# Side-chain swaps in an antibody Fv against a SirA family protein

A lysine stands out from a helix of the target, a bacterial SirA family protein. Its charged tip offers hydrogen bonds, while its hydrocarbon stem adjoins a strip of nonpolar side chains.

Target sequence: MVNRLDITGEVCPVTFIKVKLKLEDMASGEQLEVLLDDGTPIKNVPKTLKGDGHAVLSKEKQPDGSYLLLVEKDGAKPR

Starting antibody Fv, heavy and light chains: VH: EVQLVQSGAEVKKPGSSVKVSCKASGYTSKYAINHWVRQAPGQGLEWIGEIASAVDYINYNQKFKDRATLTVDKSTSTAYMELSSLRSEDTAVYYCARPGVPHLEFNPLYIWGQGTLVTVSS VL: DIQMTQSPSSVSASVGDRVTITCKASQGIRKHLAWYQQKPGKSPKLLIYAANKLASGVPSRFSDSGSGTDFTLTISSLQPEDFATYFCQQSYDDRTTFGGGTKVEIK

Backbone model:
């Protein structure tokens, strides 16, 4: 099952805090779909997640202008 | 399971301040987002603000901005709400609340403290 | 601030009745809506979030319909434990506001 989190309508830093809270409940290697707004969220959330050692596998703009991220927990960390 | 345990009821005089504590027991996260909500007797719910201390984020309802102070003691997992310049209309039950996994989308307040009655009387 | 207008303010109902409660936002909030149940002397309890998702342990007789500005909480067959006050909550922007509440009373 793919985990999902919608943070559209939220402002930073609450956006990435919620993503971090969700990831804490997941096992390493699990994937999370994150739906978030254009602007500051799409600029900052991927950067923060990469800095924490997670992999951002894809970033797809949605028809309504939001973005869908696919994130793998700990996916950028050494084995 | 996380529980939020609040400090006891308080009786205050107009013009004074009150500081309500909210301690998380059990599972804790440094990324907790602590909300404060009050309810005057026989009335609805009124949001005071939120704090996410992991990122130095505090957001106040504009109505309370000049009188409310939200803080967190990270070492004890305890959130505090201080309200100054108290008036009789500040008499209410004060709740702490937070989102919790799996209920994170759009700030649902899943975990609630038991409430703290603050009575402001002459 | 986004205002939440909740109606009716109260309703008298019997066990087994279908009860509907409406909540209207002063501007679009997409699906950033939650519903809470509160019994006297108790803290609110989350029922529904993200407009249509049941919180853990909430019976399936509770449901929500709507999006944007108009939302309806439905209790399909009222049970004795459902006599309580119900609140909606919006969180679309960086603020939270609640509806005024609807008291569901025994007839």
């Amino acid at each position: 099952m793919v985990n999902r989190l919608d943070i559209t309508g939220e402002v930073c830093p609450v956006t990435f805090i919620k993503v971090k809270l969700k990831l804490e409940d997941m096992a390493s290697g699990e994937q999370l779909e994150v739906l978030l707004d254009d602007g500051t969220p799409i600029k900052n959330v991927p950067k923060t997640l990469k800095g924490d050692g997670h992999a951002v596998l894809s970033k797809e703009k949605q028809p309504d202008g939001s973005y869908l991220l696919l994130v793998e927990k700990d996916g950028a960390k050494p084995r | 399971e996380v529980q939020l345990v609040q400090s006891g009821a308080e009786v205050k005089k107009p013009g004074s301040s009150v500081k309500v504590s909210c301690k998380a027991s059990g599972y804790t996260s440094k990324y907790a987002i602590n909300h404060w909500v009050r309810q005057a007797p026989g009335q609805g719910l009124e949001w005071i603000g939120e704090i996410a201390s992991a990122v130095d984020y505090i957001n106040y309802n504009q109505k309370f901005k000049d009188r409310a102070t939200l803080t967190v003691d990270k070492s004890t997992s305890t959130a505090y709400m201080e309200l100054s310049s108290l008036r009789s209309e500040d008499t209410a039950v004060y709740y702490c609340a937070r989102p919790g996994v799996p209920h994170l989308e759009f700030n649902p307040l899943y975990i609630w403290g038991q409430g703290t009655l603050v009575t402001v009387s002459s | 601030d986004i205002q939440m207008t909740q109606s009716p303010s109260s309703v008298s109902a019997s066990v087994g009745d279908r009860v509907t409660i409406t909540c209207k936002a002063s501007q679009g909030i997409r699906k950033h809506l939650a519903w809470y149940q509160q019994k006297p002397g108790k803290s609110p309890k989350l029922l529904i979030y993200a407009a249509n998702k049941l919180a853990s342990g909430v019976p399936s007789r509770f449901s929500d319909s709507g999006s944007g500005t108009d939302f309806t909480l439905t209790i399909s067959s009222l049970q004795p434990e459902d006599f309580a006050t119900y609140f909606c909550q919006q969180s679309y922007d960086d603020r939270t506001t609640f509806g005024g509440g609807t008291k569901v009373e025994i007839k």

Numbering runs sequentially along each chain and follows no antibody scheme. Every structure and binding effect here is computed, not measured.

That lysine is target K18. At the start, the heavy chain's binding loops (CDRs) cover its helix from P13 to D25, and CDR-H3 also reaches target strand residues L5 and D6. The light chain meets target D6 and the loop at T8 and G9. Each design below makes one swap in the working design, the best one so far.

1. Heavy Y31L, in CDR-H1, makes predicted binding much weaker. The tyrosine lies against target K20, L21 and E24, and with leucine the complex cannot be placed reliably. A broad ring probably covers this stretch of helix better than a smaller aliphatic group. The starting sequence remains the working design.

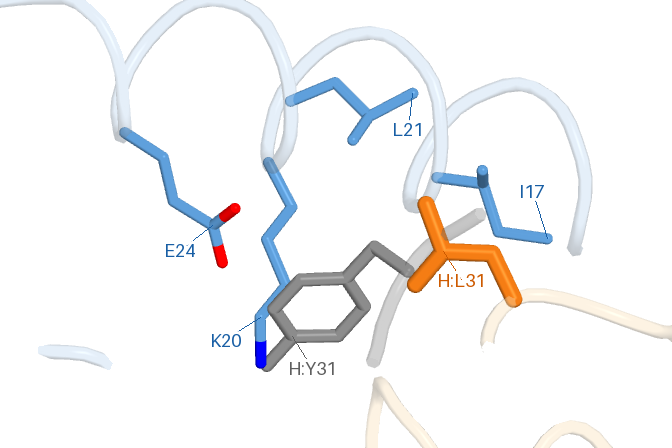
Heavy Y31L is shown with the old side chain in gray, the new one in orange, and target I17, K20, L21 and E24 in blue. Each close-up shows one of several predicted models, with close polar atoms joined by dashes; the text counts only contacts that most of the models share.

2. With heavy A52V, in CDR-H2, computed binding goes up. Alanine only grazes target I17, whereas valine rests against it. The added methyl groups likely fill a small gap beside this nonpolar helix residue. The swap is carried forward.

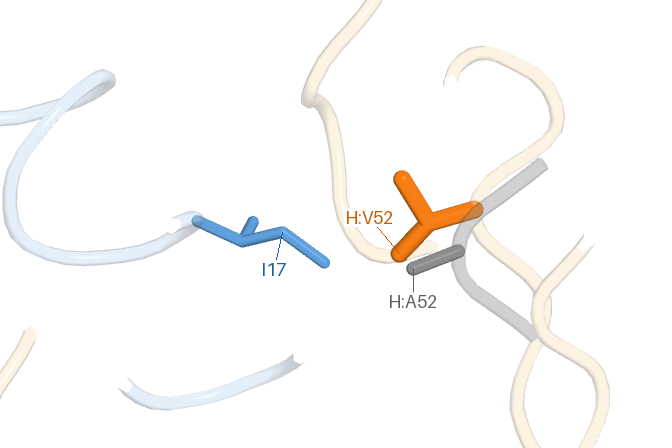
Heavy A52V is shown beside target I17.

3. Heavy L104Y, in CDR-H3, is expected to hurt binding badly. Leucine sits against target L21 and K22 while its backbone hydrogen-bonds to K18. The tyrosine variant has no dependable pose, perhaps because a long, rigid ring does not fit where the loop comes so close to the helix. Leucine stays.

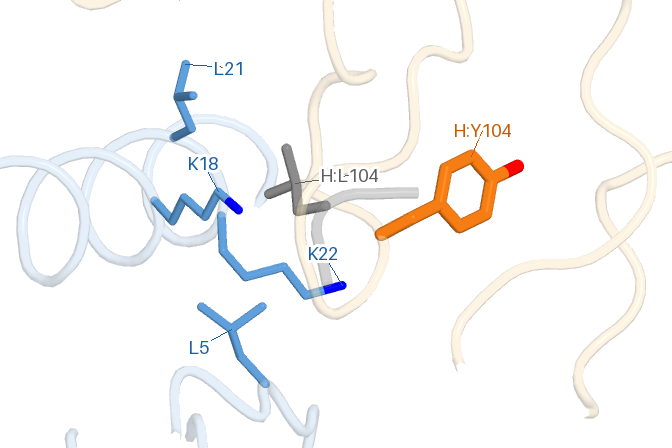
Heavy L104Y is laid onto the earlier pose, near target L5, K18, L21 and K22.

4. Predicted affinity decreases with heavy F106R, also in CDR-H3. Phenylalanine leans on target D6, but arginine instead touches P13 and V14 and hydrogen-bonds to the C12 backbone, and the pose shifts. Target E24 trades its hydrogen bond with heavy S29 for one with heavy Y31 and a salt bridge with heavy K30. Heavy I33 exchanges target K18 for P13, and heavy V55 leaves target I17. The new contacts apparently do not repay those lost, and the swap is dropped.

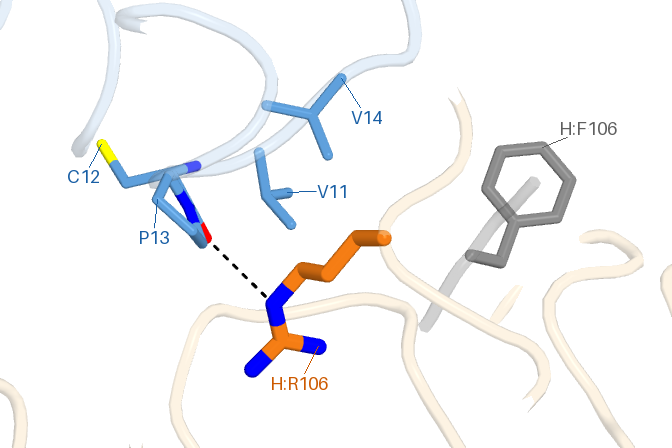
Heavy F106R is shown with target V11, C12, P13 and V14, the old binder laid onto the new pose.

5. The design with heavy F106G is predicted to bind far worse. Glycine removes the ring that meets target D6, and no convincing complex emerges. Both swaps here suggest that the aromatic group helps seat CDR-H3, and glycine may also loosen the loop. Phenylalanine is retained.

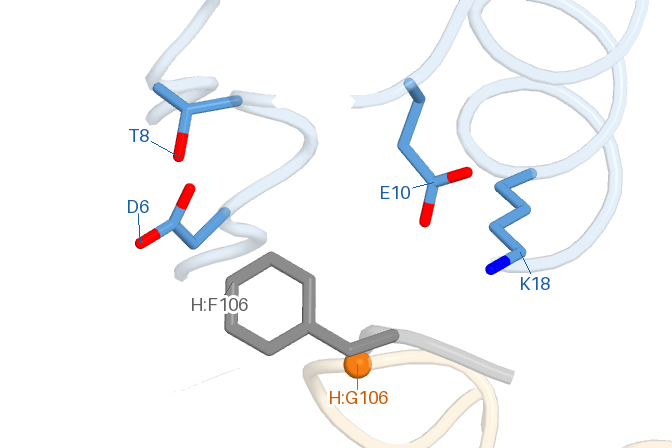
Heavy F106G is overlaid on the earlier pose, with target D6, T8, E10 and K18.

6. Heavy E105S, in the same loop, sends computed binding sharply down. Glutamate lies along target L5 and D6 and hydrogen-bonds to the D6 backbone. With serine the pose is uncertain, plausibly because the side chain is too short to reach the strand. The swap is discarded.

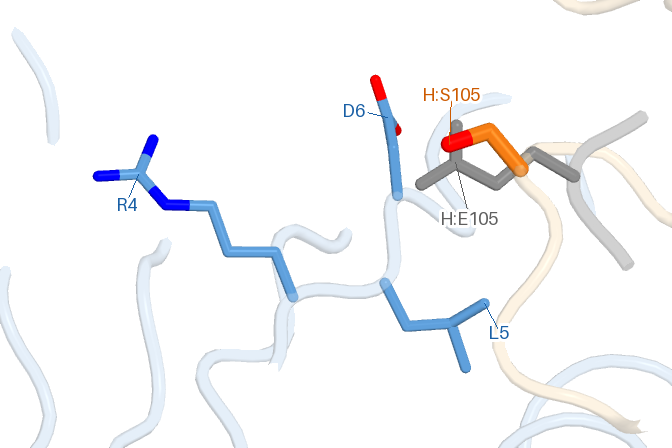
Heavy E105S is placed on the earlier pose, beside target R4, L5 and D6.

7. With heavy E105R, predicted binding is much weaker. Arginine has the length that serine lacks, yet it too yields no trustworthy pose. Its side chain donates hydrogen bonds where glutamate accepts them, so the target strand may need both reach and an acceptor. Glutamate stays.

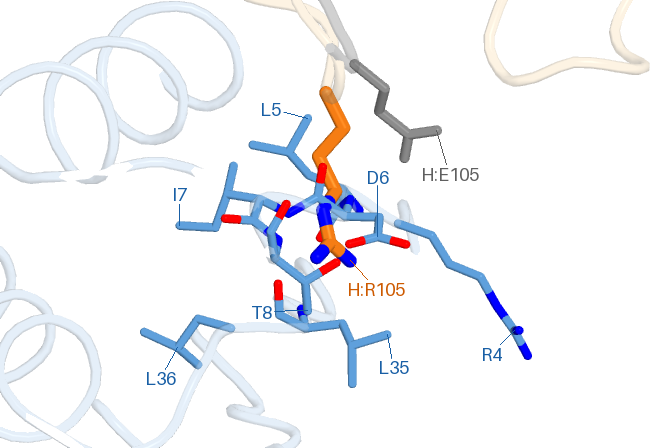
Heavy E105R is laid onto the earlier pose, among target R4 through T8, L35 and L36.

8. Light D94N, in CDR-L3, is expected to help binding. Aspartate hardly reaches target V11, while asparagine settles against it, although heavy E105 loses contact with target L5. A neutral amide of similar size is probably easier to place beside a valine, and it may avoid repulsion from nearby target E10. The swap joins heavy A52V in the working design.

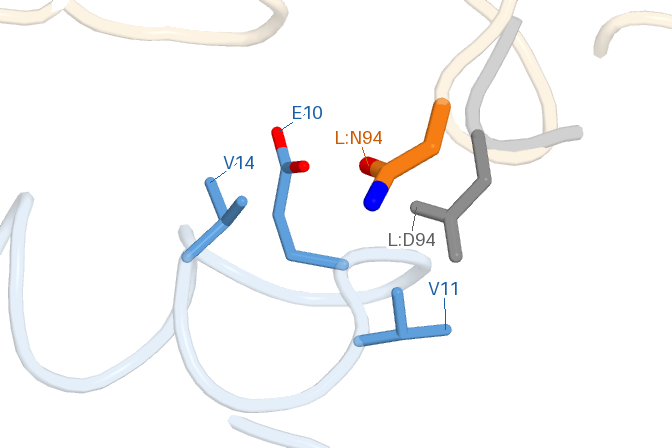
Light D94N is shown with target E10, V11 and V14.

9. Heavy V101H, in CDR-H3, leaves predicted affinity about the same. Valine touches target D25, and histidine keeps that contact while also reaching K22. Extra contact with a flexible, charged side chain may be worth little. The working design keeps valine.

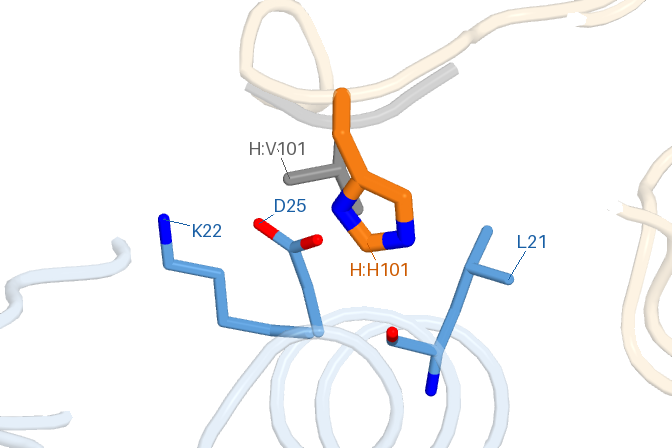
Heavy V101H appears next to target L21, K22 and D25.

10. Computed binding goes down with light N94Y. Both residues rest on target V11, so the contacts alone do not explain the difference. The ring gains no new partner and may be too bulky for this spot. Asparagine remains.

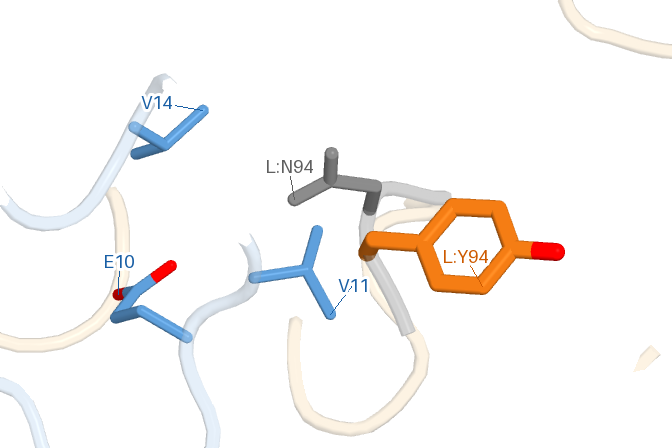
Light N94Y is drawn with target E10, V11 and V14.

11. Heavy S29V, in CDR-H1, decreases predicted affinity greatly. Serine hydrogen-bonds to target E24, whereas valine has no hydroxyl and makes no lasting contact with the target. Heavy E105 regains target L5, but that seems a poor trade for the polar link to the helix. Serine is kept.

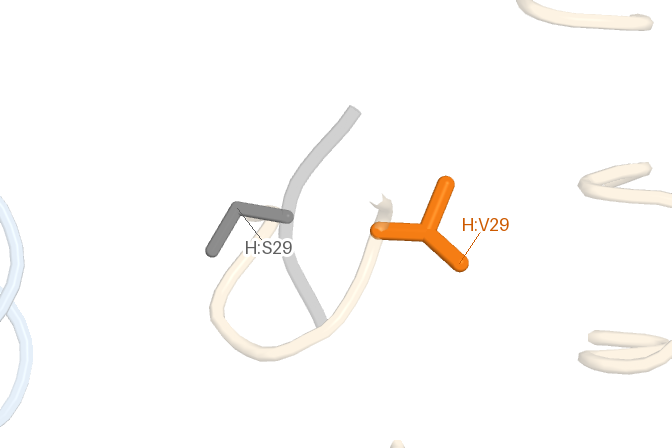
Heavy S29V is shown with the old binder laid onto the new pose and no target residue near enough to draw.

12. With light D93G, in CDR-L3, predicted binding is stronger. Aspartate has no consistent partner on the target, but the glycine backbone hydrogen-bonds to the backbone of target G9. Heavy F106 also gains contact with target E10. Glycine probably lets the loops draw together, and losing a negative charge near E10 may contribute. The working design takes on this swap.

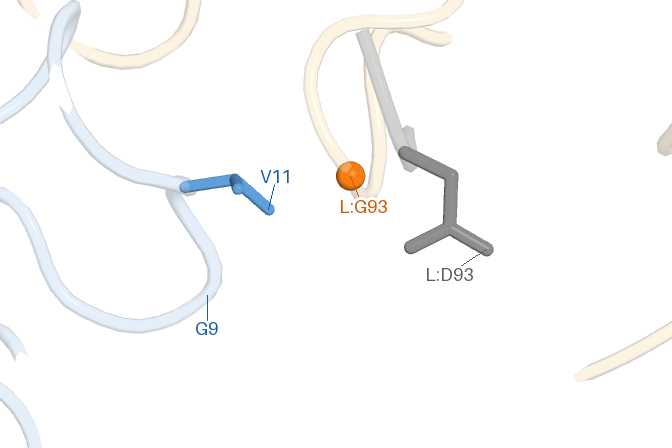
Light D93G is shown beside target G9 and V11.

13. Light N94R is predicted to bind far worse. In the current working design, asparagine hydrogen-bonds to the target V11 backbone and nestles against V11 and V14. Arginine keeps only the packing against V11. Heavy L104 and F106 also lose their backbone hydrogen bonds to target K18 and E10, respectively, and heavy Y31 leaves target I17. As with tyrosine, a large side chain seems to fit poorly, so asparagine stays.

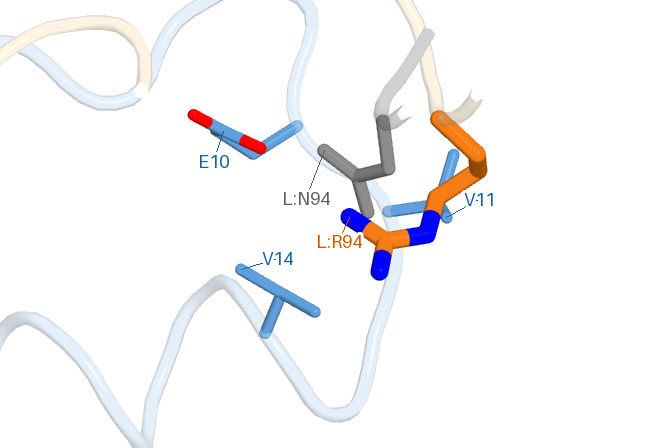
Light N94R appears with target E10, V11 and V14.

14. Heavy Y31V is expected to hurt binding. Tyrosine now spans target I17, K20 and L21, and valine fails to reach K20. New contacts form elsewhere, from heavy V55 to target P13, light Y92 to target G9 and light N94 to target E10. They apparently cannot replace the ring's coverage, and the swap is set aside.

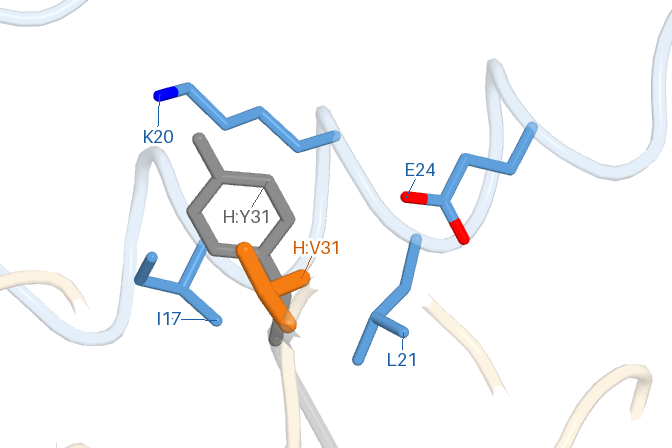
Heavy Y31V is drawn against target I17, K20, L21 and E24.

15. Computed binding holds about level with heavy L104I. Isoleucine preserves the backbone hydrogen bond to target K18 and the contact with K22, but exchanges L21 for L5. Light Y92 gains target G9, while heavy Y31 loses target I17 and heavy I33 loses target L21. The position seems to accept either medium-sized aliphatic shape, though not tyrosine. Leucine is retained.

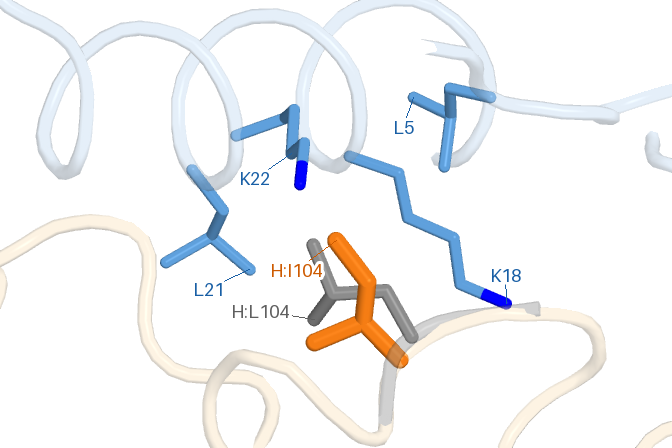
Heavy L104I is shown among target L5, K18, L21 and K22.

16. Heavy N107Q, in CDR-H3, makes little difference to predicted binding. Asparagine hydrogen-bonds to target K18, while the longer glutamine only brushes V14 and K18. That bond may contribute little, or a new contact between light Y92 and target G9 may offset its loss. The working design is unchanged.

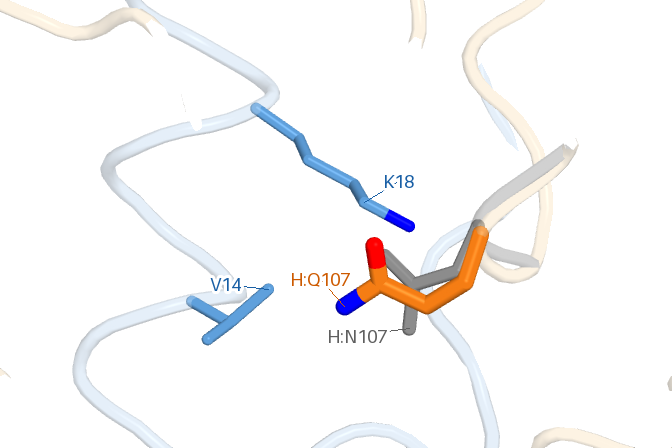
Heavy N107Q appears beside target V14 and K18.

17. With heavy Y31W, predicted affinity is essentially unchanged. Tryptophan covers target I17, K20 and L21 as tyrosine does, and adds F16. Since leucine and valine both fall short, a broad aromatic face seems to be what matters. Those two swaps were made in different working designs, so their penalties cannot be compared directly. Tyrosine stays.

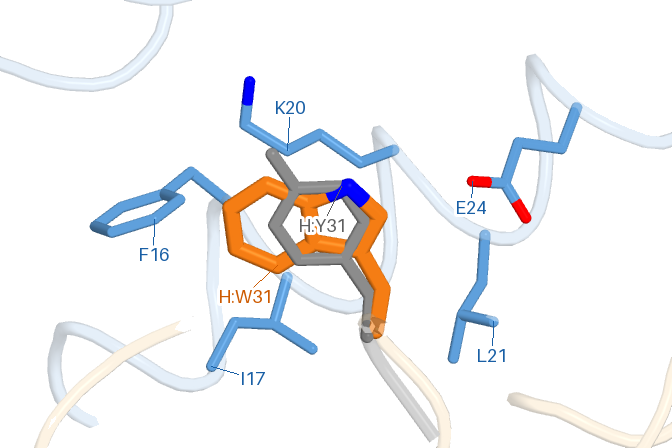
Heavy Y31W is shown with target F16, I17, K20, L21 and E24.

The best of the series is design 12, which carries heavy A52V and light D93G/N94 in place of the starting alanine and aspartates. It is predicted to bind far better than the start, and its modelled interface is moderately confident.

Final sequence: VH: EVQLVQSGAEVKKPGSSVKVSCKASGYTSKYAINHWVRQAPGQGLEWIGEIVSAVDYINYNQKFKDRATLTVDKSTSTAYMELSSLRSEDTAVYYCARPGVPHLEFNPLYIWGQGTLVTVSS VL: DIQMTQSPSSVSASVGDRVTITCKASQGIRKHLAWYQQKPGKSPKLLIYAANKLASGVPSRFSDSGSGTDFTLTISSLQPEDFATYFCQQSYGNRTTFGGGTKVEIK

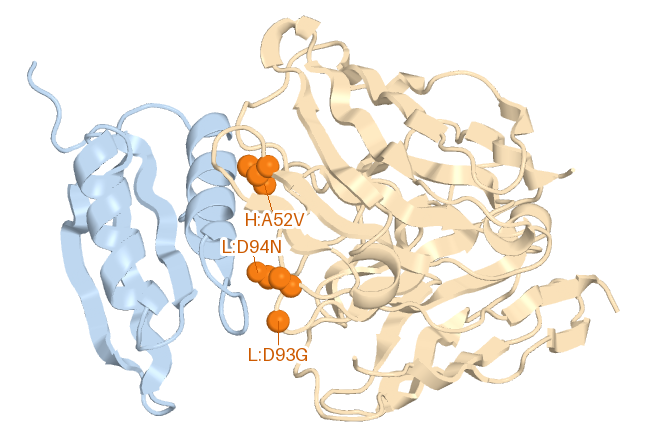
The whole final complex is shown with the target in pale blue, the binder in pale orange and the side chains that differ from the start as orange spheres.

Along the target helix, the predictions favor nonpolar side chains of well-matched size: an aromatic ring at heavy 31, valine over alanine at heavy 52, and leucine or isoleucine at heavy 104, whose backbone bonds to target K18. They also favor serine at heavy 29 as a partner for target E24. At the target strand and the loop after it, they favor glutamate at heavy 105 and phenylalanine at heavy 106, with light D93G/D94N supplying small, uncharged residues that bond to the backbone of target G9 and V11. Heavy 101 tolerates histidine and heavy 107 tolerates glutamine, with no predicted gain.

The predictions argue against smaller aliphatic residues at heavy 31, valine at heavy 29, tyrosine at heavy 104, and either arginine or a much shorter residue at heavy 105 or 106. On the light chain, they disfavor aspartate at 93 and 94 and bulky side chains at 94.